Replacing residues in a minibinder against a Ycf48/Hcf136-like domain

The surface covered by this binder is a stretch of beta sheet with its adjoining loops, where exposed hydrophobic side chains lie between charged and polar ones. It belongs to a photosynthesis system II assembly factor Ycf48/Hcf136-like domain-containing protein from Poribacteria bacterium. Nothing here rests on a binding measurement: the structures and outcomes are all computed.

Target sequence, possibly one domain of the protein: MRSREGETWHALTDTDGCPLLMDQIATDGSTFYGVCASGVYQVDNRTNTWKQIAPEIPYTVTSLAVDRNTLYVGTKHNGIFRFQRNN

Starting sequence of the 75-residue minibinder: MLELLNPKKIEDGKIERVIKENRLILSNSYYDEDTGKYYINLLVEISPGKIRLYTLETDDEERIEEIEKLIEEVQ

In silico complex, binder last:
């Protein structure tokens, strides 16, 4: 069980200590993924920080889903993007 | 790498079967002011490891609401 019970996941910071508020969050059971204005992120369980894994999507993001090693990001008016992780 | 998926257009008469017969991964819907139409996108797994993106285009807002309710039911 993670030590942050009682606090929200979107209150974590990036690796530079800047708080990030995620618009959408999803999990694969091992970790959490988030999307916000600056890009797509994954929680680094060793440091409990948001680590950027994909760049900014230049559209309004409305949904995020994880299917195995692939992230799908839905946008308000510009379709659905796919990001396939290396591992 | 980040990749925009290429949707396949689907007719209204087939959308309920797609929703009911496949694993739904993600959906969204929106209104496009330039075309004056509503769109609903369905990302589904149609067989193991085979992912398809379908889109329905319609001018019927009530139909979009019905489809959204069906999506909630299968989820």
């Amino acid at each position: 069980m993670r030590s942050r019970e009682g606090e929200t996941w979107h209150a974590l910071t990036d690796t530079d200590g800047c708080p990030l508020l995620m618009d959408q969050i999803a999990t694969d059971g091992s970790t959490f993924y988030g999307v916000c204005a600056s890009g797509v992120y994954q929680v680094d369980n060793r440091t409990n920080t948001w680590k950027q894994i994909a760049p900014e999507i230049p559209y309004t993001v409305t949904s995020l889903a994880v299917d195995r090693n692939t992230l799908y990001v839905g946008t308000k008016h510009n379709g659905i993007f796919r990001f396939q992780r290396n591992n | 790498m980040l990749e925009l998926l290429n949707p396949k257009k689907i007719e209204d008469g087939k959308i309920e079967r797609v929703i009911k017969e496949n694993r739904l991964i993600l959906s969204n819907s929106y209104y496009d002011e330039d075309t004056g139409k509503y769109y609903i996108n369905l990302l589904v797994e149609i067989s193991p490891g085979k992912i398809r993106l379908y889109t329905l285009e319609t001018d019927d807002e009530e139909r979009i609401e019905e489809i959204e309710k069906l999506i909630e039911e299968v989820q």

In the starting model, the binder's first strand paired with the target's backbone at Ile80 and Arg82. Its second strand crossed target Ala65 and Tyr72, reaching from Asp67 at one end to Lys76 and His77 at the other. Every replacement below was in the binder, and each mutant was built from and compared with the running best, initially the starting design.

1. p.Glu3Asp + p.Leu4Met + p.Ile25Arg was predicted to diminish binding greatly. No reliable bound arrangement emerged, leaving only the old contacts as clues. In the binder's first strand, Glu3 had formed a salt bridge with target Arg82, and Leu4 had rested on target Gly79 and Phe81. Binder Ile25 had lain against target Asp67 and Tyr72. Arginine there might pair with the aspartate but could cover the ring less well. The responsible replacement could not be identified.

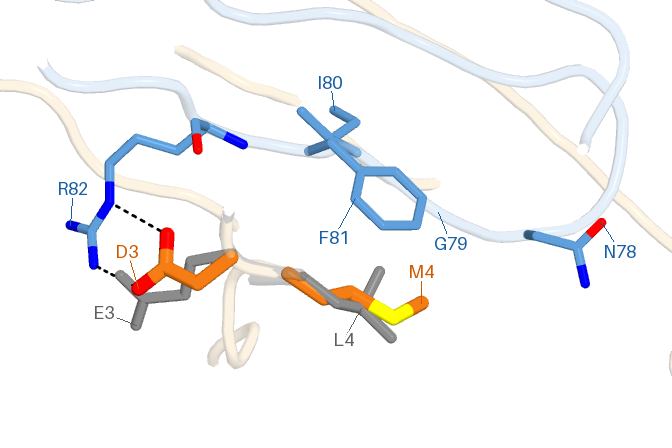
Binder p.Leu4Met and p.Glu3Asp near target Gly79, Phe81 and Arg82, with old side chains gray, new ones orange and target residues blue. Here and below, any dashes link polar atoms that lie close in one sampled model; a bond that most other predictions lack is treated as absent in the text.

2. p.Glu3Tyr + p.Leu43Met brought a large predicted loss, and the binder could not be placed with confidence. Tyrosine lacks the negative charge with which binder Glu3 had engaged target Arg82. Methionine is more flexible than binder Leu43, which had reached target Tyr72 from the third strand. Either could have contributed.

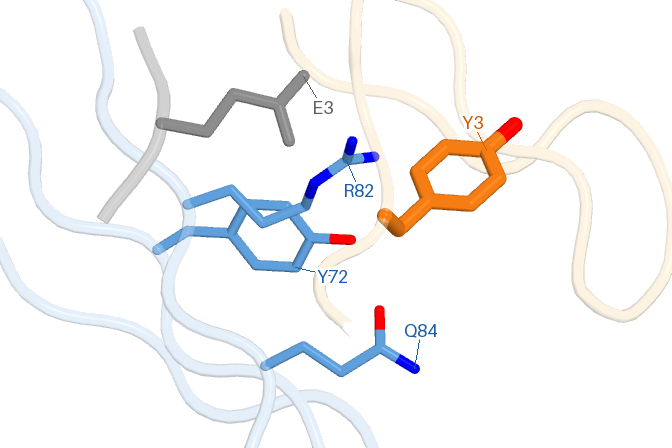
Binder p.Glu3Tyr, overlaid on the earlier design's pose, with target Tyr72, Arg82 and Gln84.

3. p.Glu3Tyr + p.Tyr30Lys was also predicted to diminish binding sharply, again without a dependable model of the complex. Besides giving up the salt bridge to target Arg82, it removed the binder ring that had leaned on target Lys76 and His77, substituting a positive charge that Lys76 might repel. The replacement shared with mutant 2 cast suspicion on Tyr3 without proving it harmful.

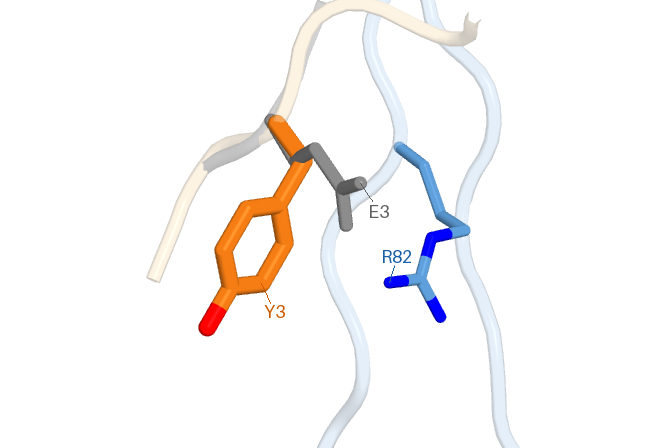
Binder p.Glu3Tyr beside target Arg82.

4. p.Leu43Val + p.Tyr54Phe gave a predicted gain and became the running best. Binder Leu43 had touched target Tyr72, whereas the shorter valine met both Tyr72 and Ile80. Binder Asn41 also settled against Ile80. Position 54, in the fourth strand, made no lasting contact with either side chain. Valine favors beta strands and may have helped the sheet sit closely, but its effect was not separated from that of Phe54.

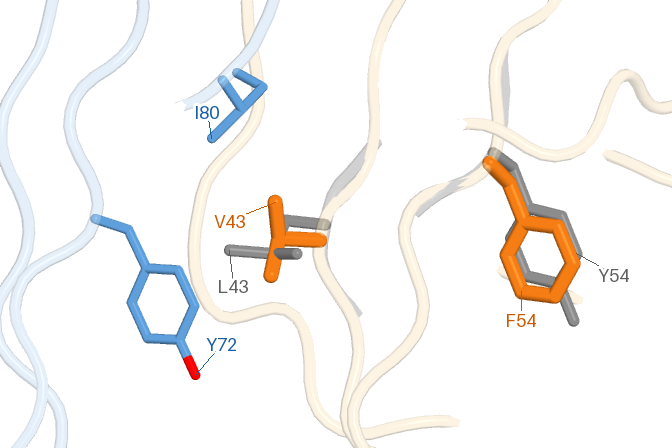
Binder p.Leu43Val and p.Tyr54Phe, with target Tyr72 and Ile80.

5. p.Arg23Lys + p.Ile25His + p.Asn28Ser produced a large predicted loss, with no trustworthy placement on the target. All lay in the binder's second strand, where Arg23 had formed a salt bridge with target Asp67, Ile25 had covered target Tyr72, and Asn28 had hydrogen-bonded to the backbone of target Thr75. Lysine keeps the charge, but histidine is more polar than isoleucine and serine has less reach than asparagine, so several contacts may have suffered together.

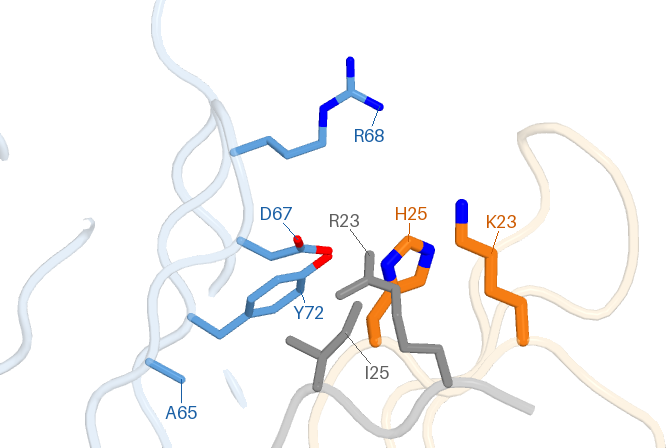
Binder p.Ile25His and p.Arg23Lys near target Ala65, Asp67, Arg68 and Tyr72.

6. p.Met1Ser + p.Tyr31Phe + p.Asn41Asp was predicted to boost binding, and all three joined the running best. The replaced residues themselves explained little. Binder position 1 still only grazed the target, position 41 stayed on target Ile80, and position 31 gave up a backbone hydrogen bond to target His77. However, the unchanged binder Asn28 gained hydrogen bonds to target Thr62 and Ser63, and binder Leu26 made contact with target Leu64. This suggested an indirect benefit through better seating of the second strand.

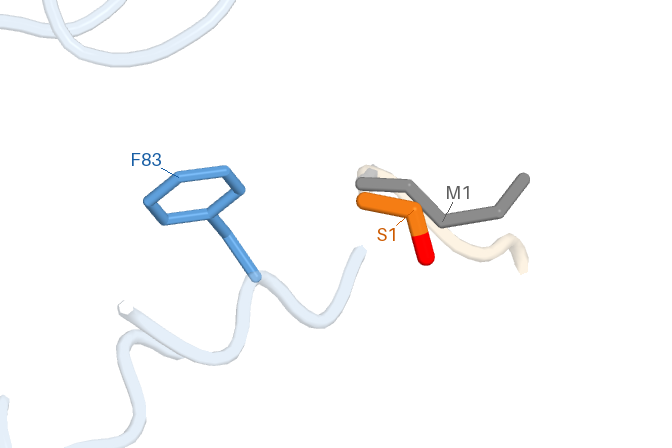
Binder p.Met1Ser beside target Phe83.

7. p.Leu2Gly + p.Asn28Thr led to a large predicted loss. Binder Leu2, in the opening loop, had nestled against target Ile57 and Phe81, which glycine has no side chain to reach. Binder Thr28 kept the hydrogen bond to target Thr62 but lost those to Ser63 and the Thr75 backbone. Asparagine's longer amide can both donate and accept hydrogen bonds, which probably suits this polar site. Binder Asp32 also lost its hydrogen bond to target His77.

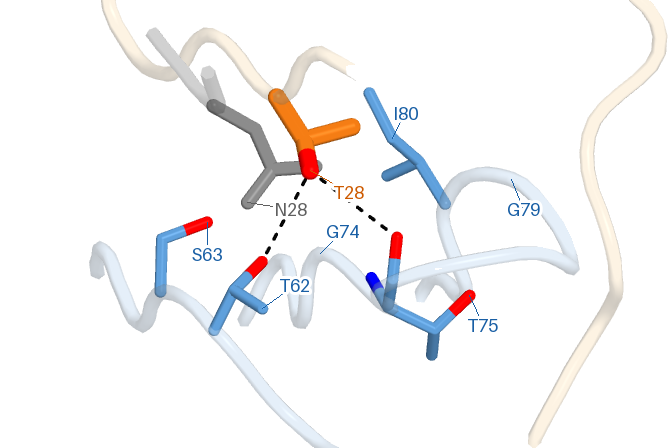
Binder p.Asn28Thr among target Thr62, Ser63, Gly74 and Thr75.

8. p.Leu2Ile + p.Leu26Gln was predicted to diminish binding severely and yielded no credible complex. Binder Leu26 had occupied a largely hydrophobic patch formed by target Ser63, Leu64, Ala65, Tyr72 and Ile80. Burying glutamine's amide there would probably cost hydrogen bonds to water with little in return. Isoleucine at binder position 2 kept the hydrophobic character but changed the shape, so it could not be cleared.

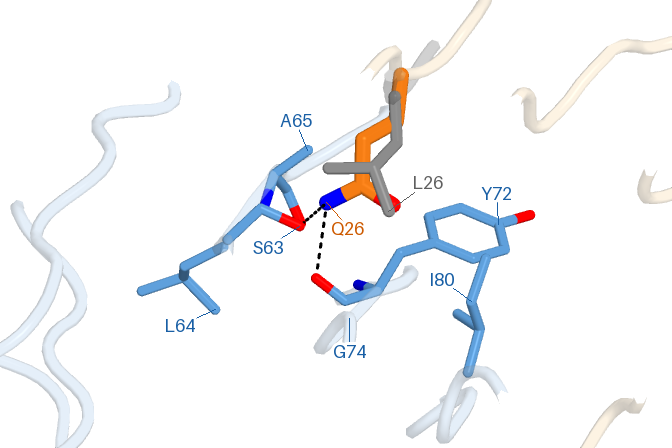
Binder p.Leu26Gln with target Ser63, Leu64, Ala65, Tyr72 and Ile80.

9. p.Leu2Met + p.Leu26Ile + p.Asn28Ile resulted in a large predicted loss. Binder Met2 kept leucine's contacts and added target Phe83. Binder Ile26, which branches closer to the backbone than leucine, retained only target Ala65 and Tyr72. Binder Ile28 touched target Gly74 and Ile80 but made none of asparagine's hydrogen bonds, and binder Glu33 lost its salt bridge to target Lys76. Hydrophobicity apparently could not substitute for shape and polar pairing.

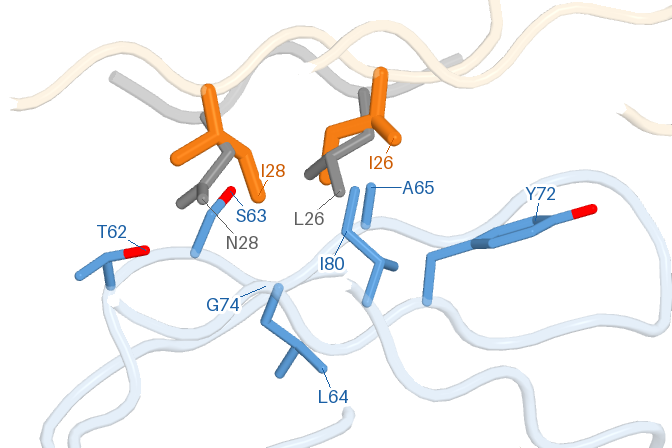
Binder p.Leu26Ile and p.Asn28Ile near target Thr62, Ser63, Ala65, Tyr72 and Ile80.

10. p.Glu3Asp + p.Leu26Tyr + p.Tyr30Trp was predicted to diminish binding greatly. Binder Asp3 preserved the salt bridge to target Arg82, and binder Trp30 stayed on target Lys76 and His77, hydrogen-bonding to the latter. Binder Tyr26, however, exchanged target Leu64 and Tyr72 for Gly74, while binder Asn28 lost its bonds to target Ser63 and Thr75. The bulky ring may have displaced its neighbor, and new contacts from binder Ser1, Pro7 and Tyr39 did not make up the difference.

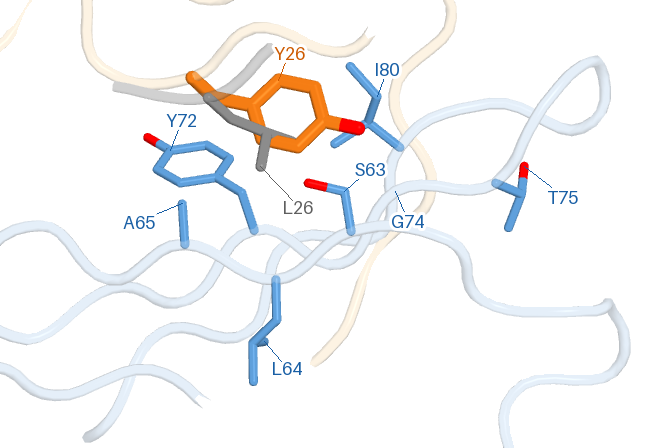
Binder p.Leu26Tyr with target Ser63, Ala65, Tyr72, Gly74 and Ile80.

11. p.Leu26Ala + p.Asp32Ile incurred a large predicted loss. Binder Ala26 reached only target Tyr72, presumably leaving much of the patch unfilled. At the end of the same strand, binder Asp32 had hydrogen-bonded to target His77, which isoleucine merely brushed. The salt bridge from binder Glu33 to target Lys76 and the contact of binder Leu53 with target Ile80 also disappeared.

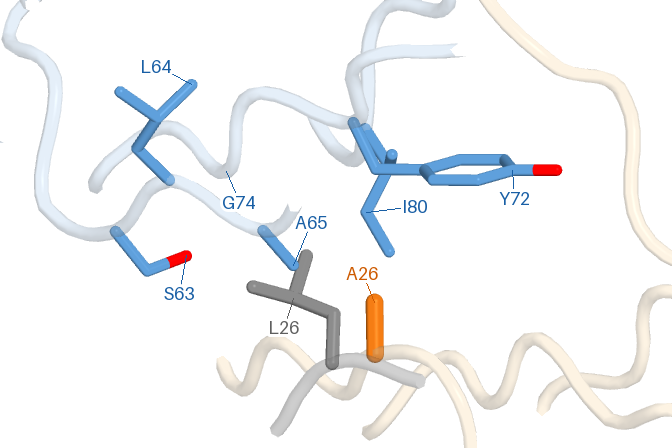
Binder p.Leu26Ala with target Ser63, Leu64, Ala65, Tyr72 and Ile80.

12. p.Ser1Trp + p.Glu3Asp + p.Pro7Met was predicted to diminish binding, though less drastically. Binder Trp1 gained a contact with target Phe83, and binder Asp3 kept both the backbone pairing and the salt bridge with target Arg82. Binder Met7 lost proline's faint touch on target Gly79 and Ile80, while binder Glu45 came near the like-charged target Asp67. These changes did not clearly explain the result, although removing proline may have loosened the loop.

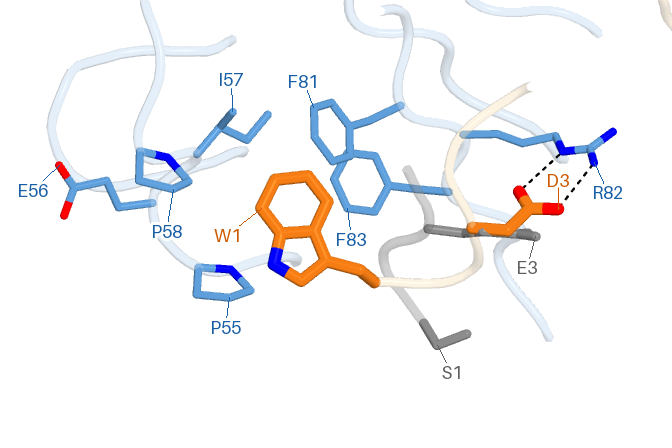
Binder p.Glu3Asp and p.Ser1Trp near target Ile57, Phe81, Arg82 and Phe83.

13. p.Leu4Phe + p.Glu33Asp + p.Glu45Gln caused a large predicted loss, and the binder's position became uncertain. Phenylalanine may have crowded the space that binder Leu4 had filled against target Gly79 and Phe81. The other replacements shortened the binder's partner for target Lys76 and neutralized its partner for target Arg68, putting salt bridges at risk on opposite edges of the site.

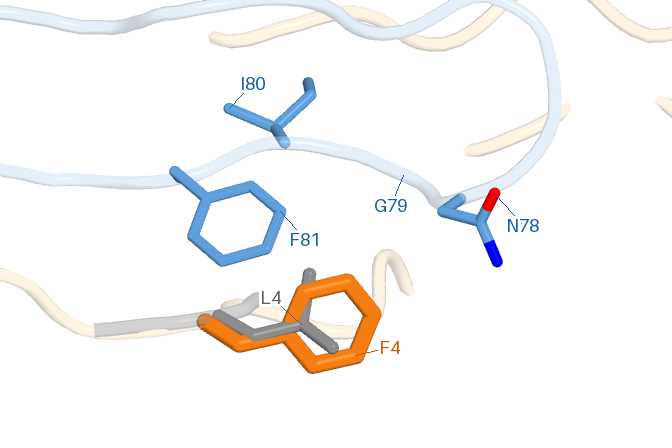
Binder p.Leu4Phe near target Asn78, Gly79, Ile80 and Phe81.

14. p.Leu24Val + p.Ser27Val delivered a predicted gain and was carried forward as the running best. Binder position 24 had no persistent target contact before or after, and position 27 still only skimmed target Ser63. The one new feature, binder Glu45 approaching target Asp67, would normally be unfavorable. Contacts therefore did not explain the gain. Possibly the strand-favoring valines steadied the stretch that presents binder Ile25, Leu26 and Asn28.

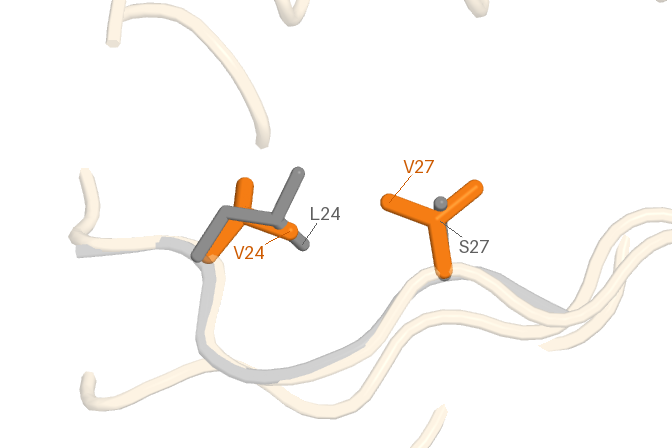
Binder p.Ser27Val and p.Leu24Val, with no target residue close enough to be drawn.

15. p.Leu26Asn + p.Glu45Met was predicted to diminish binding steeply, and no convincing complex was obtained. Asparagine is close to leucine in size but would bring a polar group onto the patch around target Ala65, Tyr72 and Ile80. Methionine at binder position 45 removed the like charge near target Asp67, but also the means of forming a salt bridge with target Arg68.

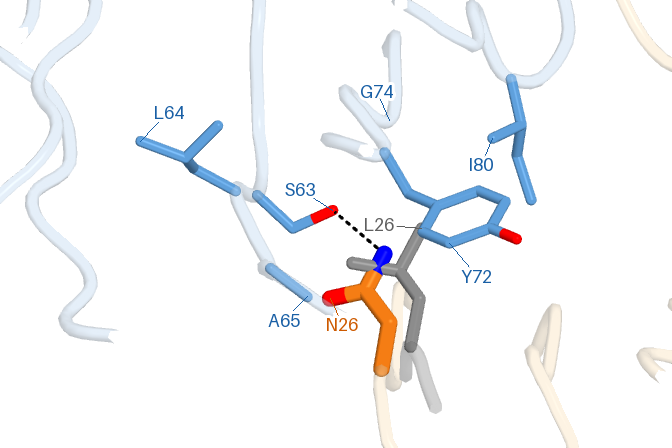
Binder p.Leu26Asn with target Ser63, Leu64, Ala65, Tyr72 and Ile80.

16. p.Leu5Met + p.Leu26Pro gave a predicted loss, milder than those of the other mutants altered at position 26. Binder Met5 retained leucine's backbone bond to target Ile80 and its contact with target Arg82. Binder Pro26 largely left the patch, just grazing target Ala65, and binder Ile25 lost target Tyr72. Binder Val27 moved onto target Ala65 and Tyr72 and made a backbone hydrogen bond to target Ser63, which may have partly compensated.

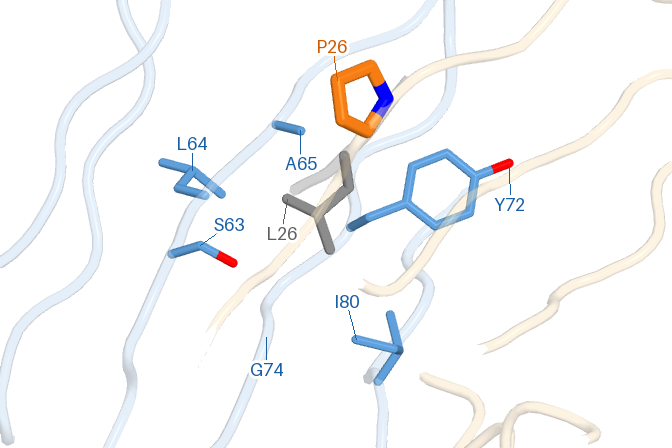
Binder p.Leu26Pro with target Ser63, Leu64, Ala65, Tyr72 and Ile80.

The best design overall was mutant 14, with a confidently modelled interface and a large predicted gain over the start. It carried p.Met1Ser + p.Leu24Val + p.Ser27Val + p.Tyr31Phe + p.Asn41Asp + p.Leu43Val + p.Tyr54Phe.

Final sequence: SLELLNPKKIEDGKIERVIKENRVILVNSYFDEDTGKYYIDLVVEISPGKIRLFTLETDDEERIEEIEKLIEEVQ

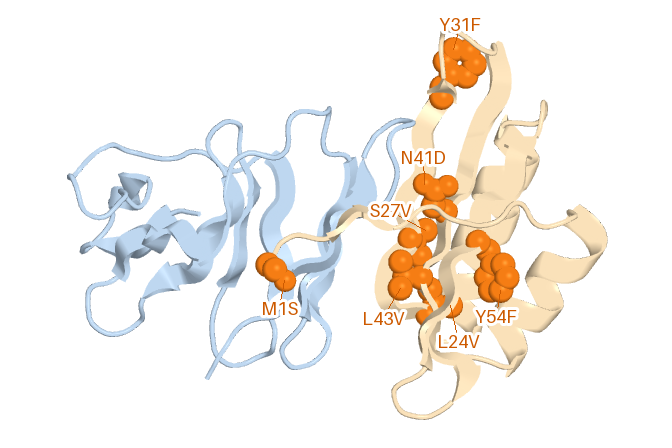
The whole final complex, with the target pale blue, the binder pale orange and side chains that differ from the start as orange spheres.

Because replacements always came in groups, the preferences of single positions remain inferences. At the center, the predictions favor leucine at binder position 26, filling the patch around target Ala65, Tyr72 and Ile80, supported by aliphatic binder residues Ile25, Val43 and Leu53. Beside it they favor asparagine at binder position 28, hydrogen-bonded to target Thr62, Ser63 and the Thr75 backbone.

Along the strand edge, the predictions favor backbone pairing from binder positions 3 and 5 to target Arg82 and Ile80, with glutamate at 3 and leucines at 2 and 4 against target Phe81. Around the rim, they favor an aromatic ring at binder position 30 and aspartate at 32 for target His77, together with complementary charges: binder Arg23 for target Asp67, binder Glu33 for target Lys76, and binder Glu45 for target Arg68.

The changes to avoid, on these predictions, are polar, smaller, bulkier or differently branched residues at binder position 26, loss of the amide at 28, and removal of the rim's salt bridges. The predicted gains came from leaving those contacts intact while making modest replacements around them, notably valines in the binder's strands.